# Side-chain replacements in a nanobody against a Nocardia resolvase HTH domain-containing protein

The target is a resolvase HTH domain-containing protein from Nocardia, possibly a single domain of it.

Target sequence: MVNAYRGGTSTNQLCERYGLSKGGLLKILQEHGVQMRNQPMTEEEIDRAERLYGEGQSLNAVARTVGKAKGSVWKALRERGIDMR

Starting nanobody, numbered sequentially along the chain: QVQLVETGGGLVQAGGSLRLSCAASGNIRRFYERGWYRQAPGKQRELVAAIRAYGKIKYADSVQGRFTISRDNAKNAVYLQMNSLTPEDTAVYFCNAVQLRAGGGFTYTNYWGQGTQVTVSS

Predicted complex (target, then binder):
């Protein structure tokens, strides 16, 4: 199961294959130290995004640099109290 | 327009406490940072305490452990609890709010209250 996830098998496919709920699968993966692919931004990632965006980089460029979706970066900066429009 | 109004200043004996309040009104719901500054006679205005939108707090070294900043987002208000006051805390205290707008970098707008006098007698 862990090896299949690391190899790119989706959580939906793993749940179906092993008869698990999504919550049960995620708990097992976390117990084995597996980094989830769709994790929220860390404080350090948000700090970096804030610096880069404040320096004038586009939101697209910032998103590529920190390795997150543009929408996730936008939301994280908005939650920091920045008026993002 | 954003308006900041301070209340709670006054005269207090050394060792005493005061609580300052700052209400914000206007068309801005989200501030990047809220804070308190003070200016004593013959001195520069200095930061006392600040709180970021996501909750990070900083204090001037001279007030650490004696002063506590807090906020009530529903009332759009920020508070400064001042304990163990000394005559060196005598100053005009100003409420501050920072709006940070994004668009090809950041644009800062600072909003200030009128100030409230705090006088600590020995």
């Amino acid at each position: 199961m862990v090896n299949a996830y690391r190899g790119g098998t989706s959580t939906n496919q793993l749940c179906e294959r092993y008869g698990l709920s999504k919550g049960g699968l995620l708990k097992i993966l976390q117990e084995h130290g597996v980094q989830m692919r769709n994790q929220p931004m860390t404080e350090e990632e948000i700090d970096r995004a804030e610096r880069l965006y404040g320096e004038g980089q586009s939101l697209n460029a910032v998103a590529r640099t920190v390795g997150k979706a543009k929408g996730s970066v936008w939301k994280a900066l908005r939650e920091r109290g920045i008026d993002m429009r | 327009q954003v308006q900041l109004v301070e209340t709670g200043g006054g005269l207090v004996q050394a060792g005493g406490s005061l609580r300052l309040s700052c209400a914000a009104s206007g068309n801005i719901r989200r501030f990047y940072e809220r804070g308190w500054y003070r200016q004593a006679p013959g001195k520069q205005r200095e930061l006392v305490a600040a709180i970021r939108a996501y909750g990070k707090i900083k204090y001037a070294d001279s007030v650490q452990g004696r002063f506590t900043i807090s906020r009530d987002n529903a009332k759009n208000a920020v508070y400064l609890q001042m304990n163990s006051l000394t005559p060196e805390d005598t100053a005009v205290y100003f409420c501050n709010a920072v709006q940070l707008r994004a668009g090809g970098g950041f644009t800062y707008t600072n909003y200030w209250g009128q100030g409230t006098q705090v006088t600590v007698s020995s």

None of these binders has been made or assayed; all structures and effects on binding are computed predictions.

## R30Y and R101G

The starting nanobody serves as the reference. Its Arg30, in CDR1, lies against the target's Arg78 and Gly81, bringing like charges together, while its Arg101, in CDR3, rests on the target's Asp83.

Predicted binding worsens with R30Y and R101G. The variant has no reliable pose, so its contacts cannot be read. Any relief of repulsion may be outweighed by a poorly fitting ring or a more flexible CDR3.

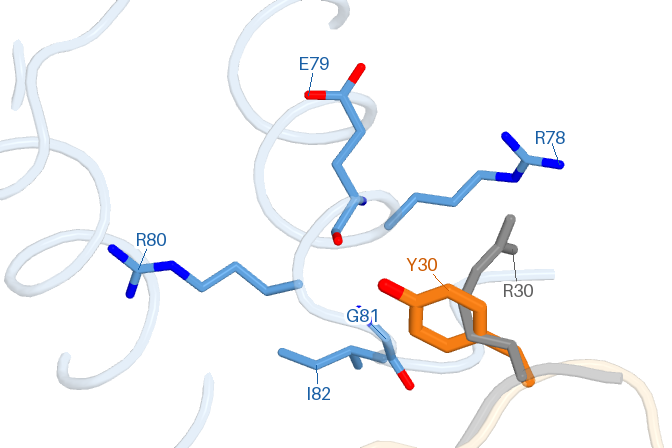
R30Y, overlaid on the earlier design's pose near target Arg78 and Gly81, with the old side chain gray, the new one orange and the target's residues blue. In every panel, a dashed line is a polar contact in that particular model; only those that persist from model to model count as bonds in the text.

## Y32F and R101N

The reference's Tyr32, in CDR1, hydrogen-bonds to the target's Glu50 and lies against both that residue and Ile82. Binder Arg101 touches target Asp83.

With Y32F and R101N present, modelled binding appears diminished, and the binder cannot be placed with confidence. Phenylalanine lacks the hydroxyl that can donate a hydrogen bond to Glu50, a plausible cost, although the loss of Arg101 may also matter.

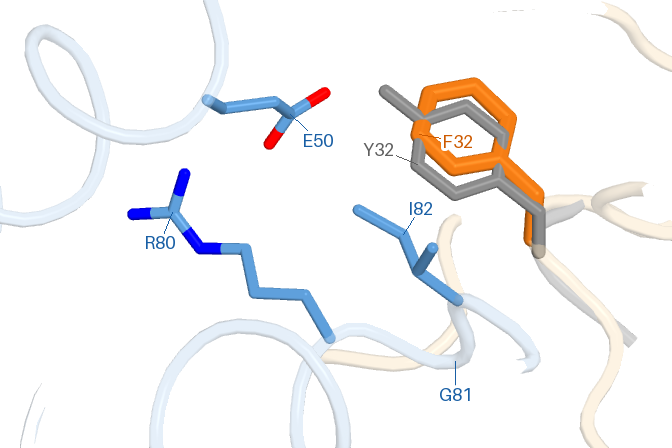
Y32F, overlaid on the earlier design's pose near target Glu50 and Ile82.

## A102Y and F106L

Both positions belong to CDR3. Ala102 touches the target's Tyr53 and Met84 and forms a backbone hydrogen bond with Asp83. The binder's Phe106 covers a patch formed by target Glu50, Tyr53, Gly54 and Ile82.

The prediction classes A102Y with F106L as affinity-reducing. No dependable pose emerges. Tyrosine may crowd the space that alanine occupies, or leucine may cover less of the patch than a flat ring does.

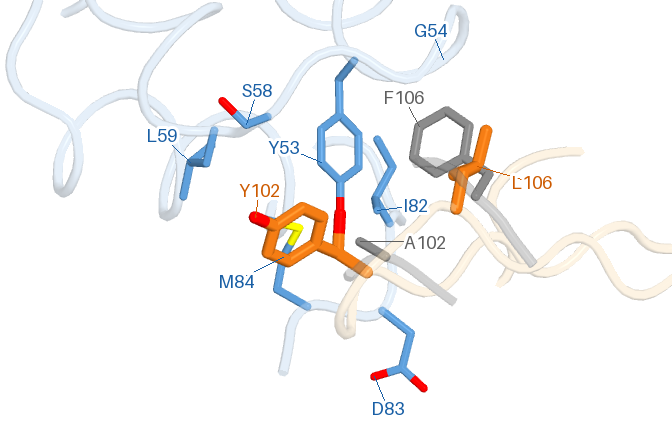
A102Y and F106L beside target Tyr53, Gly54, Ile82 and Met84.

## R30L and Y54D

The binder's Arg30 sits close to the equally positive target Arg78, and its Tyr54, in CDR2, leans on target Arg80.

The variant with R30L and Y54D is predicted to bind better and becomes the reference. Leu30 keeps the contacts with Arg78 and Gly81 without carrying a charge. Asp54 stays against Arg80 and adds a salt bridge to it, though it also approaches the target's negative Glu43. Nearby, binder Lys56 gains a salt bridge to Glu43 while nearing Arg80. A better charge match to the target's arginines probably explains the gain, but neither replacement can be credited alone.

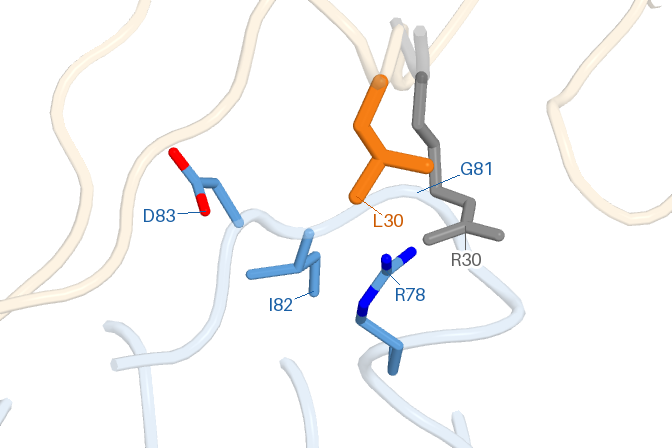
R30L beside target Arg78 and Gly81.

## F31R, L100R and F106H

In the reference, Phe31 of CDR1 only grazes the target's Gly81. Leu100 of CDR3 rests on target Ile82 and hydrogen-bonds to Asp83 through the backbone, and binder Phe106 covers the patch around target Tyr53.

Computed binding worsens sharply with F31R, L100R and F106H, and the pose is uncertain. Every replacement exchanges a hydrophobic side chain for a charged or polar one, so the loss of nonpolar cover over Ile82 is a reasonable suspect.

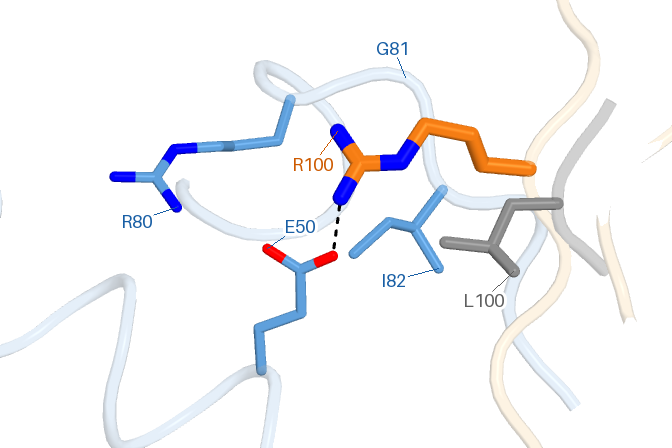
L100R near target Gly81 and Ile82.

## L30G and F106K

The binder's Leu30 touches target Arg78 and Gly81, and its Phe106 spans Glu50, Tyr53, Gly54 and Ile82.

In the presence of L30G and F106K, predicted binding appears weaker. Without a trustworthy pose, the explanation rests on chemistry: glycine offers no side chain for packing, and lysine puts a flexible, charged chain in place of a broad nonpolar face.

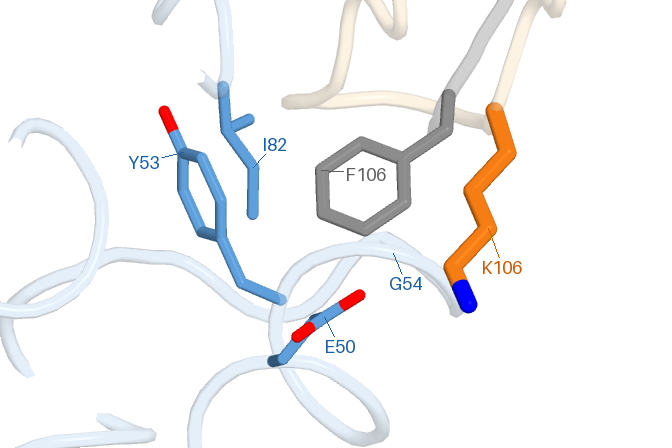
F106K beside target Glu50, Tyr53, Gly54 and Ile82.

## Y32R

The reference's Tyr32 hydrogen-bonds to the target's Glu50 and also touches Ile82.

Y32R is computed to be affinity-enhancing and is carried forward. Arg32 forms a salt bridge with Glu50 and a hydrogen bond to the backbone of target Arg80, while binder Asp54 no longer sits near target Glu43. A long, positive hydrogen-bond donor seems to suit a position within reach of both a carboxylate and the target's main chain. This also fits the setback with Phe32, whose side chain can supply neither interaction.

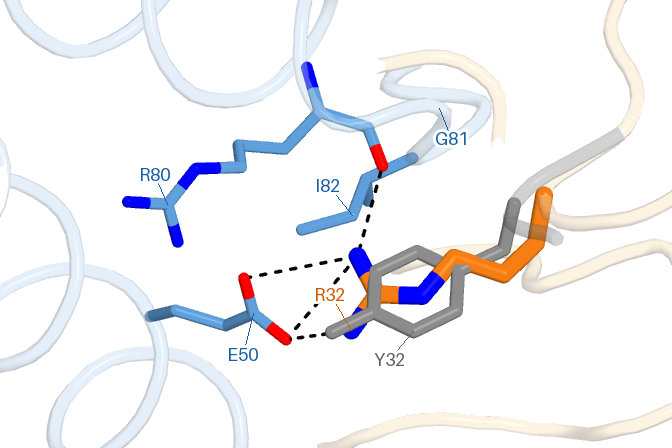
Y32R beside target Glu50, Arg80 and Ile82.

## L30Y

In the new reference, Leu30 lies against the target's Arg78, Gly81 and Ile82.

The L30Y variant is expected to bind less well. Tyr30 touches Arg78 and hydrogen-bonds to it, and binder Arg32 gains a backbone hydrogen bond with Gly81, but position 30 loses its hold on Gly81 and Ile82. The added hydrogen bonds apparently do not repay the lost packing, so leucine stays.

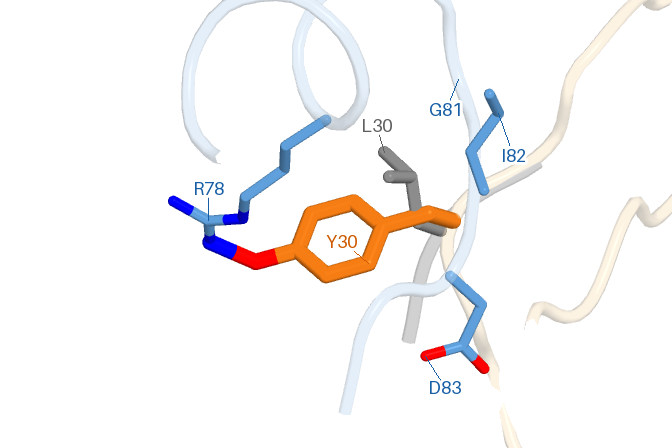
L30Y beside target Arg78, Gly81 and Ile82.

## L100M

The binder's Leu100 rests on target Ile82, and its backbone hydrogen-bonds to that of Asp83.

Predicted binding holds about level with L100M, and the reference is unchanged. Methionine reproduces these contacts. The main-chain bond needs no particular side chain, and Ile82 seems to accept either of these similarly sized hydrophobic partners.

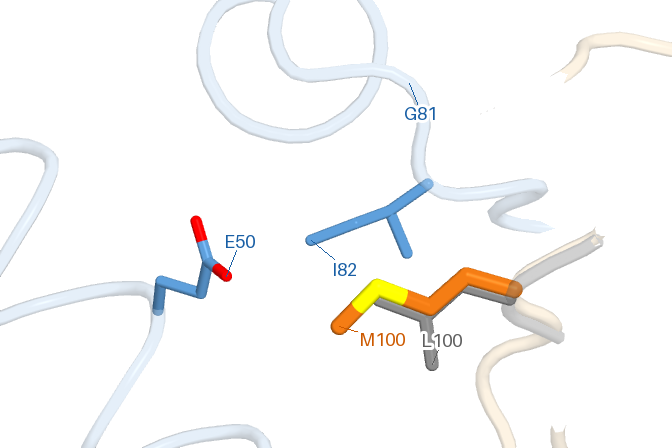
L100M near target Ile82.

## Q99R, G104R and F106Y

Within CDR3, Gln99 only brushes the target's Asp83, and Gly104 makes marginal contact with target Gly56. Phe106 lies on target Glu50, Tyr53, Gly54 and Ile82.

With Q99R, G104R and F106Y present, modelled binding appears enhanced, and this variant becomes the reference. Arg99 forms a salt bridge with Asp83. Tyr106 keeps the ring's packing and adds hydrogen bonds to the backbone of target Glu50 and Gly54, whereas Arg104 finds no lasting partner. Binder Asp54 also gains a backbone hydrogen bond with target Glu79. Adding polar bonds without surrendering packing is the likely advantage, though the contributions cannot be separated.

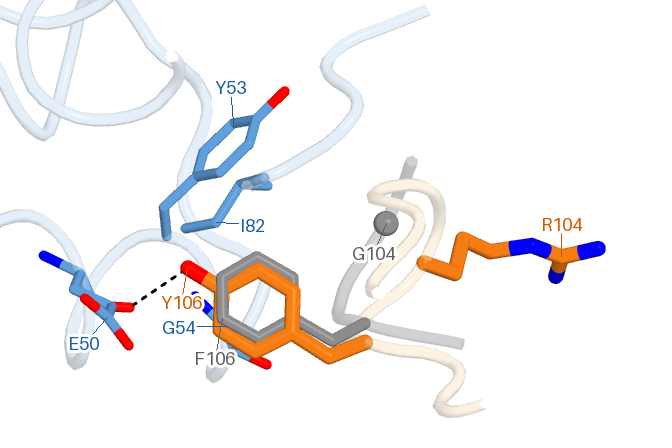
F106Y and G104R, with target Glu50, Tyr53, Gly54 and Ile82.

## L100M and A102P

The reference's Leu100 touches target Ile82 and its Ala102 touches target Tyr53. Each forms a backbone hydrogen bond with the target's Asp83.

The prediction marks L100M with A102P as affinity-enhancing, and both are kept. Met100 preserves leucine's contacts. Pro102, which has no amide hydrogen, gives up the backbone bond but nestles against Tyr53, Ile82, Asp83 and Met84. Further along the loop, Arg104 now hydrogen-bonds to the backbone of target Glu55, and Gly105 to that of target Gly54. Binder Asp54 loses its bond to Glu79, and binder Lys56 is no longer near Arg80.

Because L100M alone was neutral in the previous reference, proline is the likelier source of the gain. Its compact ring may both fill the site and restrain CDR3 in a useful shape.

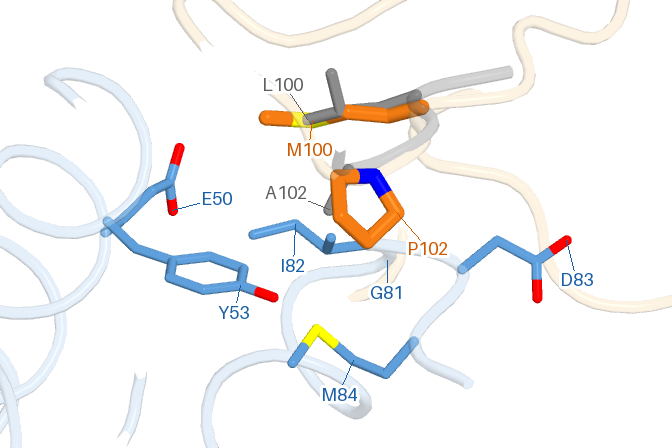
A102P and L100M beside target Tyr53, Ile82, Asp83 and Met84.

## Y106M

The binder's Tyr106 covers target Glu50, Tyr53, Gly54 and Ile82 and hydrogen-bonds to the backbone of Glu50 and Gly54.

The Y106M variant is predicted to bind far worse. Met106 still touches Tyr53, Gly54 and Ile82, but the hydrogen bonds and the packing on Glu50 disappear. Binder Pro102 also loses contact with Ile82, Asp83 and Met84, although binder Leu30 picks up Asp83. Hydrophobicity alone seems insufficient here: the rigid ring probably supports the neighboring loop as well as making its own contacts.

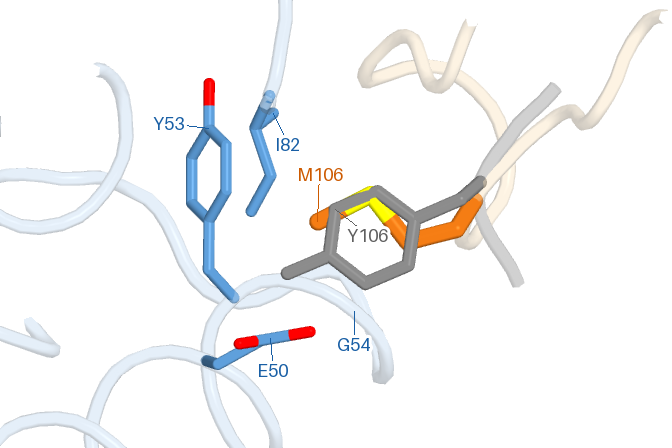
Y106M beside target Glu50, Tyr53, Gly54 and Ile82.

## I28L and D54F

The binder's Ile28, in CDR1, has only a glancing contact with target Asp83. Its Asp54 lies against target Arg80 in a salt bridge, close to Glu43.

Computed binding worsens greatly with I28L and D54F, leaving no credible pose. Phenylalanine cannot make the salt bridge, which is the more obvious loss. However, the starting design accommodates tyrosine here, and I28L may contribute by altering the shape of CDR1.

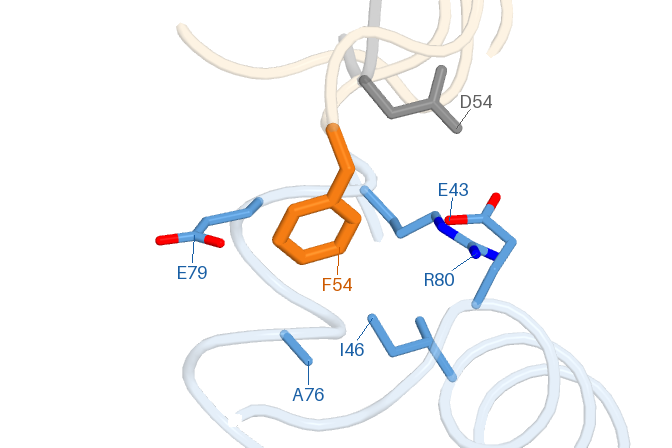
D54F near target Glu43, Glu79 and Arg80.

## F31H and R52E

The reference's Phe31 skims the target's Gly81, and its Arg52, in CDR2, sits near the like charge of target Arg80.

In the presence of F31H and R52E, predicted binding appears greatly diminished. His31 remains marginal, and Glu52 finds no stable target partner despite its complementary charge. Binder Leu30 and Arg32 lose their respective packing and backbone bond with Gly81, and Asp54 loses its packing on Arg80, while binder Arg101 gains contact with Asp83. The replaced residues may help position their neighbors, but their own contacts do not explain so large a loss.

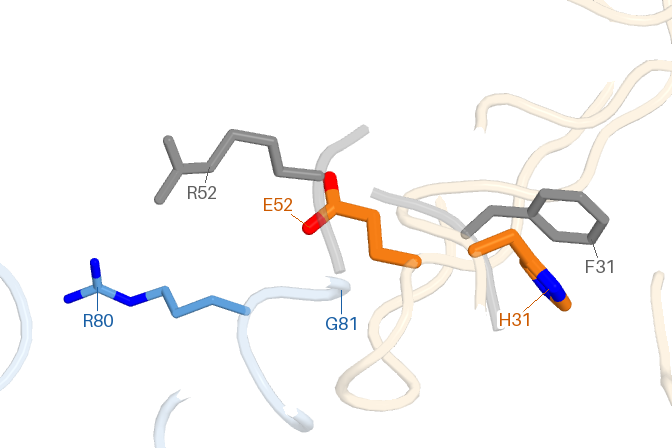
F31H and R52E near target Arg80 and Gly81.

## P102L, G103T and Y106T

In CDR3, Pro102 fits against target Tyr53 and the stretch from Ile82 to Met84, Gly103 just reaches target Gly54, and Tyr106 packs and hydrogen-bonds around target Glu50 and Gly54.

Together, P102L, G103T and Y106T are computed to be strongly affinity-reducing, and the pose is unresolved. Threonine is probably too short to stand in for tyrosine, and replacing both proline and glycine changes the backbone shapes the loop prefers.

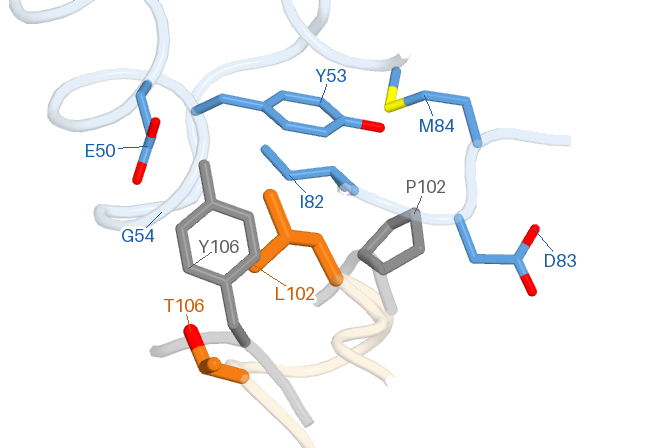
P102L and Y106T, overlaid on the earlier design's pose near target Glu50, Tyr53, Ile82 and Met84.

## L30K and K56L

The binder's Leu30 rests on target Arg78 and Gly81, while its Lys56, in CDR2, now makes only faint contact with target Glu43.

The variant with L30K and K56L is expected to bind much more weakly. Lys30 touches Gly81 and hydrogen-bonds to the backbone of Arg78 but no longer packs against that arginine, and Leu56 has no persistent contact. Binder Arg32 loses its bonds to the backbone of Arg80 and Gly81, instead lying against Glu50 and near Arg80's positive charge. Binder Asp54 loses its packing on Arg80, although binder Arg52 gains a salt bridge with Glu43. Restoring a positive charge at position 30 may unsettle this network, but K56L could share responsibility.

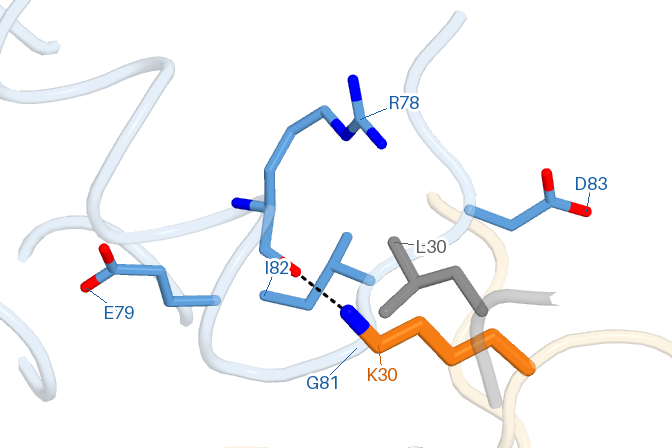
L30K beside target Arg78 and Gly81.

## What this target wants from a binder

The best design overall is the reference established by L100M and A102P, which also carries R30L, Y32R, Y54D, Q99R, G104R and F106Y. It has a confidently modelled interface and is predicted to bind far better than the starting nanobody.

Final sequence: QVQLVETGGGLVQAGGSLRLSCAASGNIRLFRERGWYRQAPGKQRELVAAIRADGKIKYADSVQGRFTISRDNAKNAVYLQMNSLTPEDTAVYFCNAVRMRPGRGYTYTNYWGQGTQVTVSS

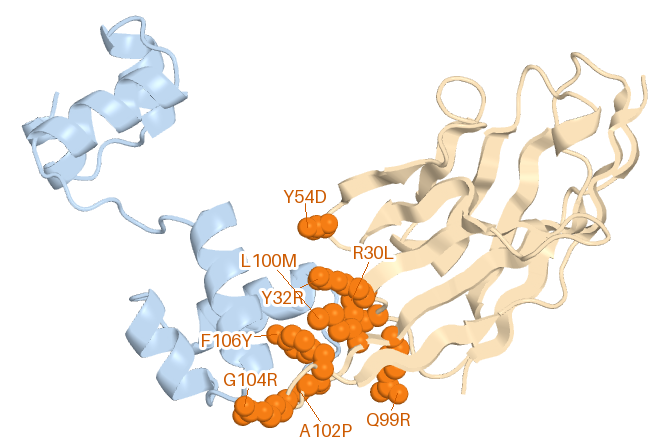
The whole final complex, with the target pale blue, the binder pale orange and the side chains that differ from the start shown as orange spheres.

The predictions favor a CDR3 that packs closely around the target's Tyr53 and Ile82. Binder position 106 is best served by a large aromatic ring, with tyrosine also reaching the backbone of target Glu50 and Gly54. Position 102 favors compact proline, and position 100 accepts leucine or methionine. Binder Met100, Arg104 and Gly105 secure the loop through hydrogen bonds to the target's main chain.

Around this core, the predictions favor matched charges: binder Arg32 with target Glu50, Asp54 with Arg80, and Arg99 with Asp83. Of these, only Arg32 is supported by an isolated replacement. Binder position 30 does best with uncharged, aliphatic leucine against target Arg78 and Gly81.

The computed results argue against methionine at binder position 106 and tyrosine at position 30. From combined replacements, they less directly disfavor other substitutes for the ring at 106, bulky residues at 102, positive charge at 30 or 100, and phenylalanine at 32 or 54. They also caution against assuming that a residue with little target contact, or with a like-charged neighbor, is free to change.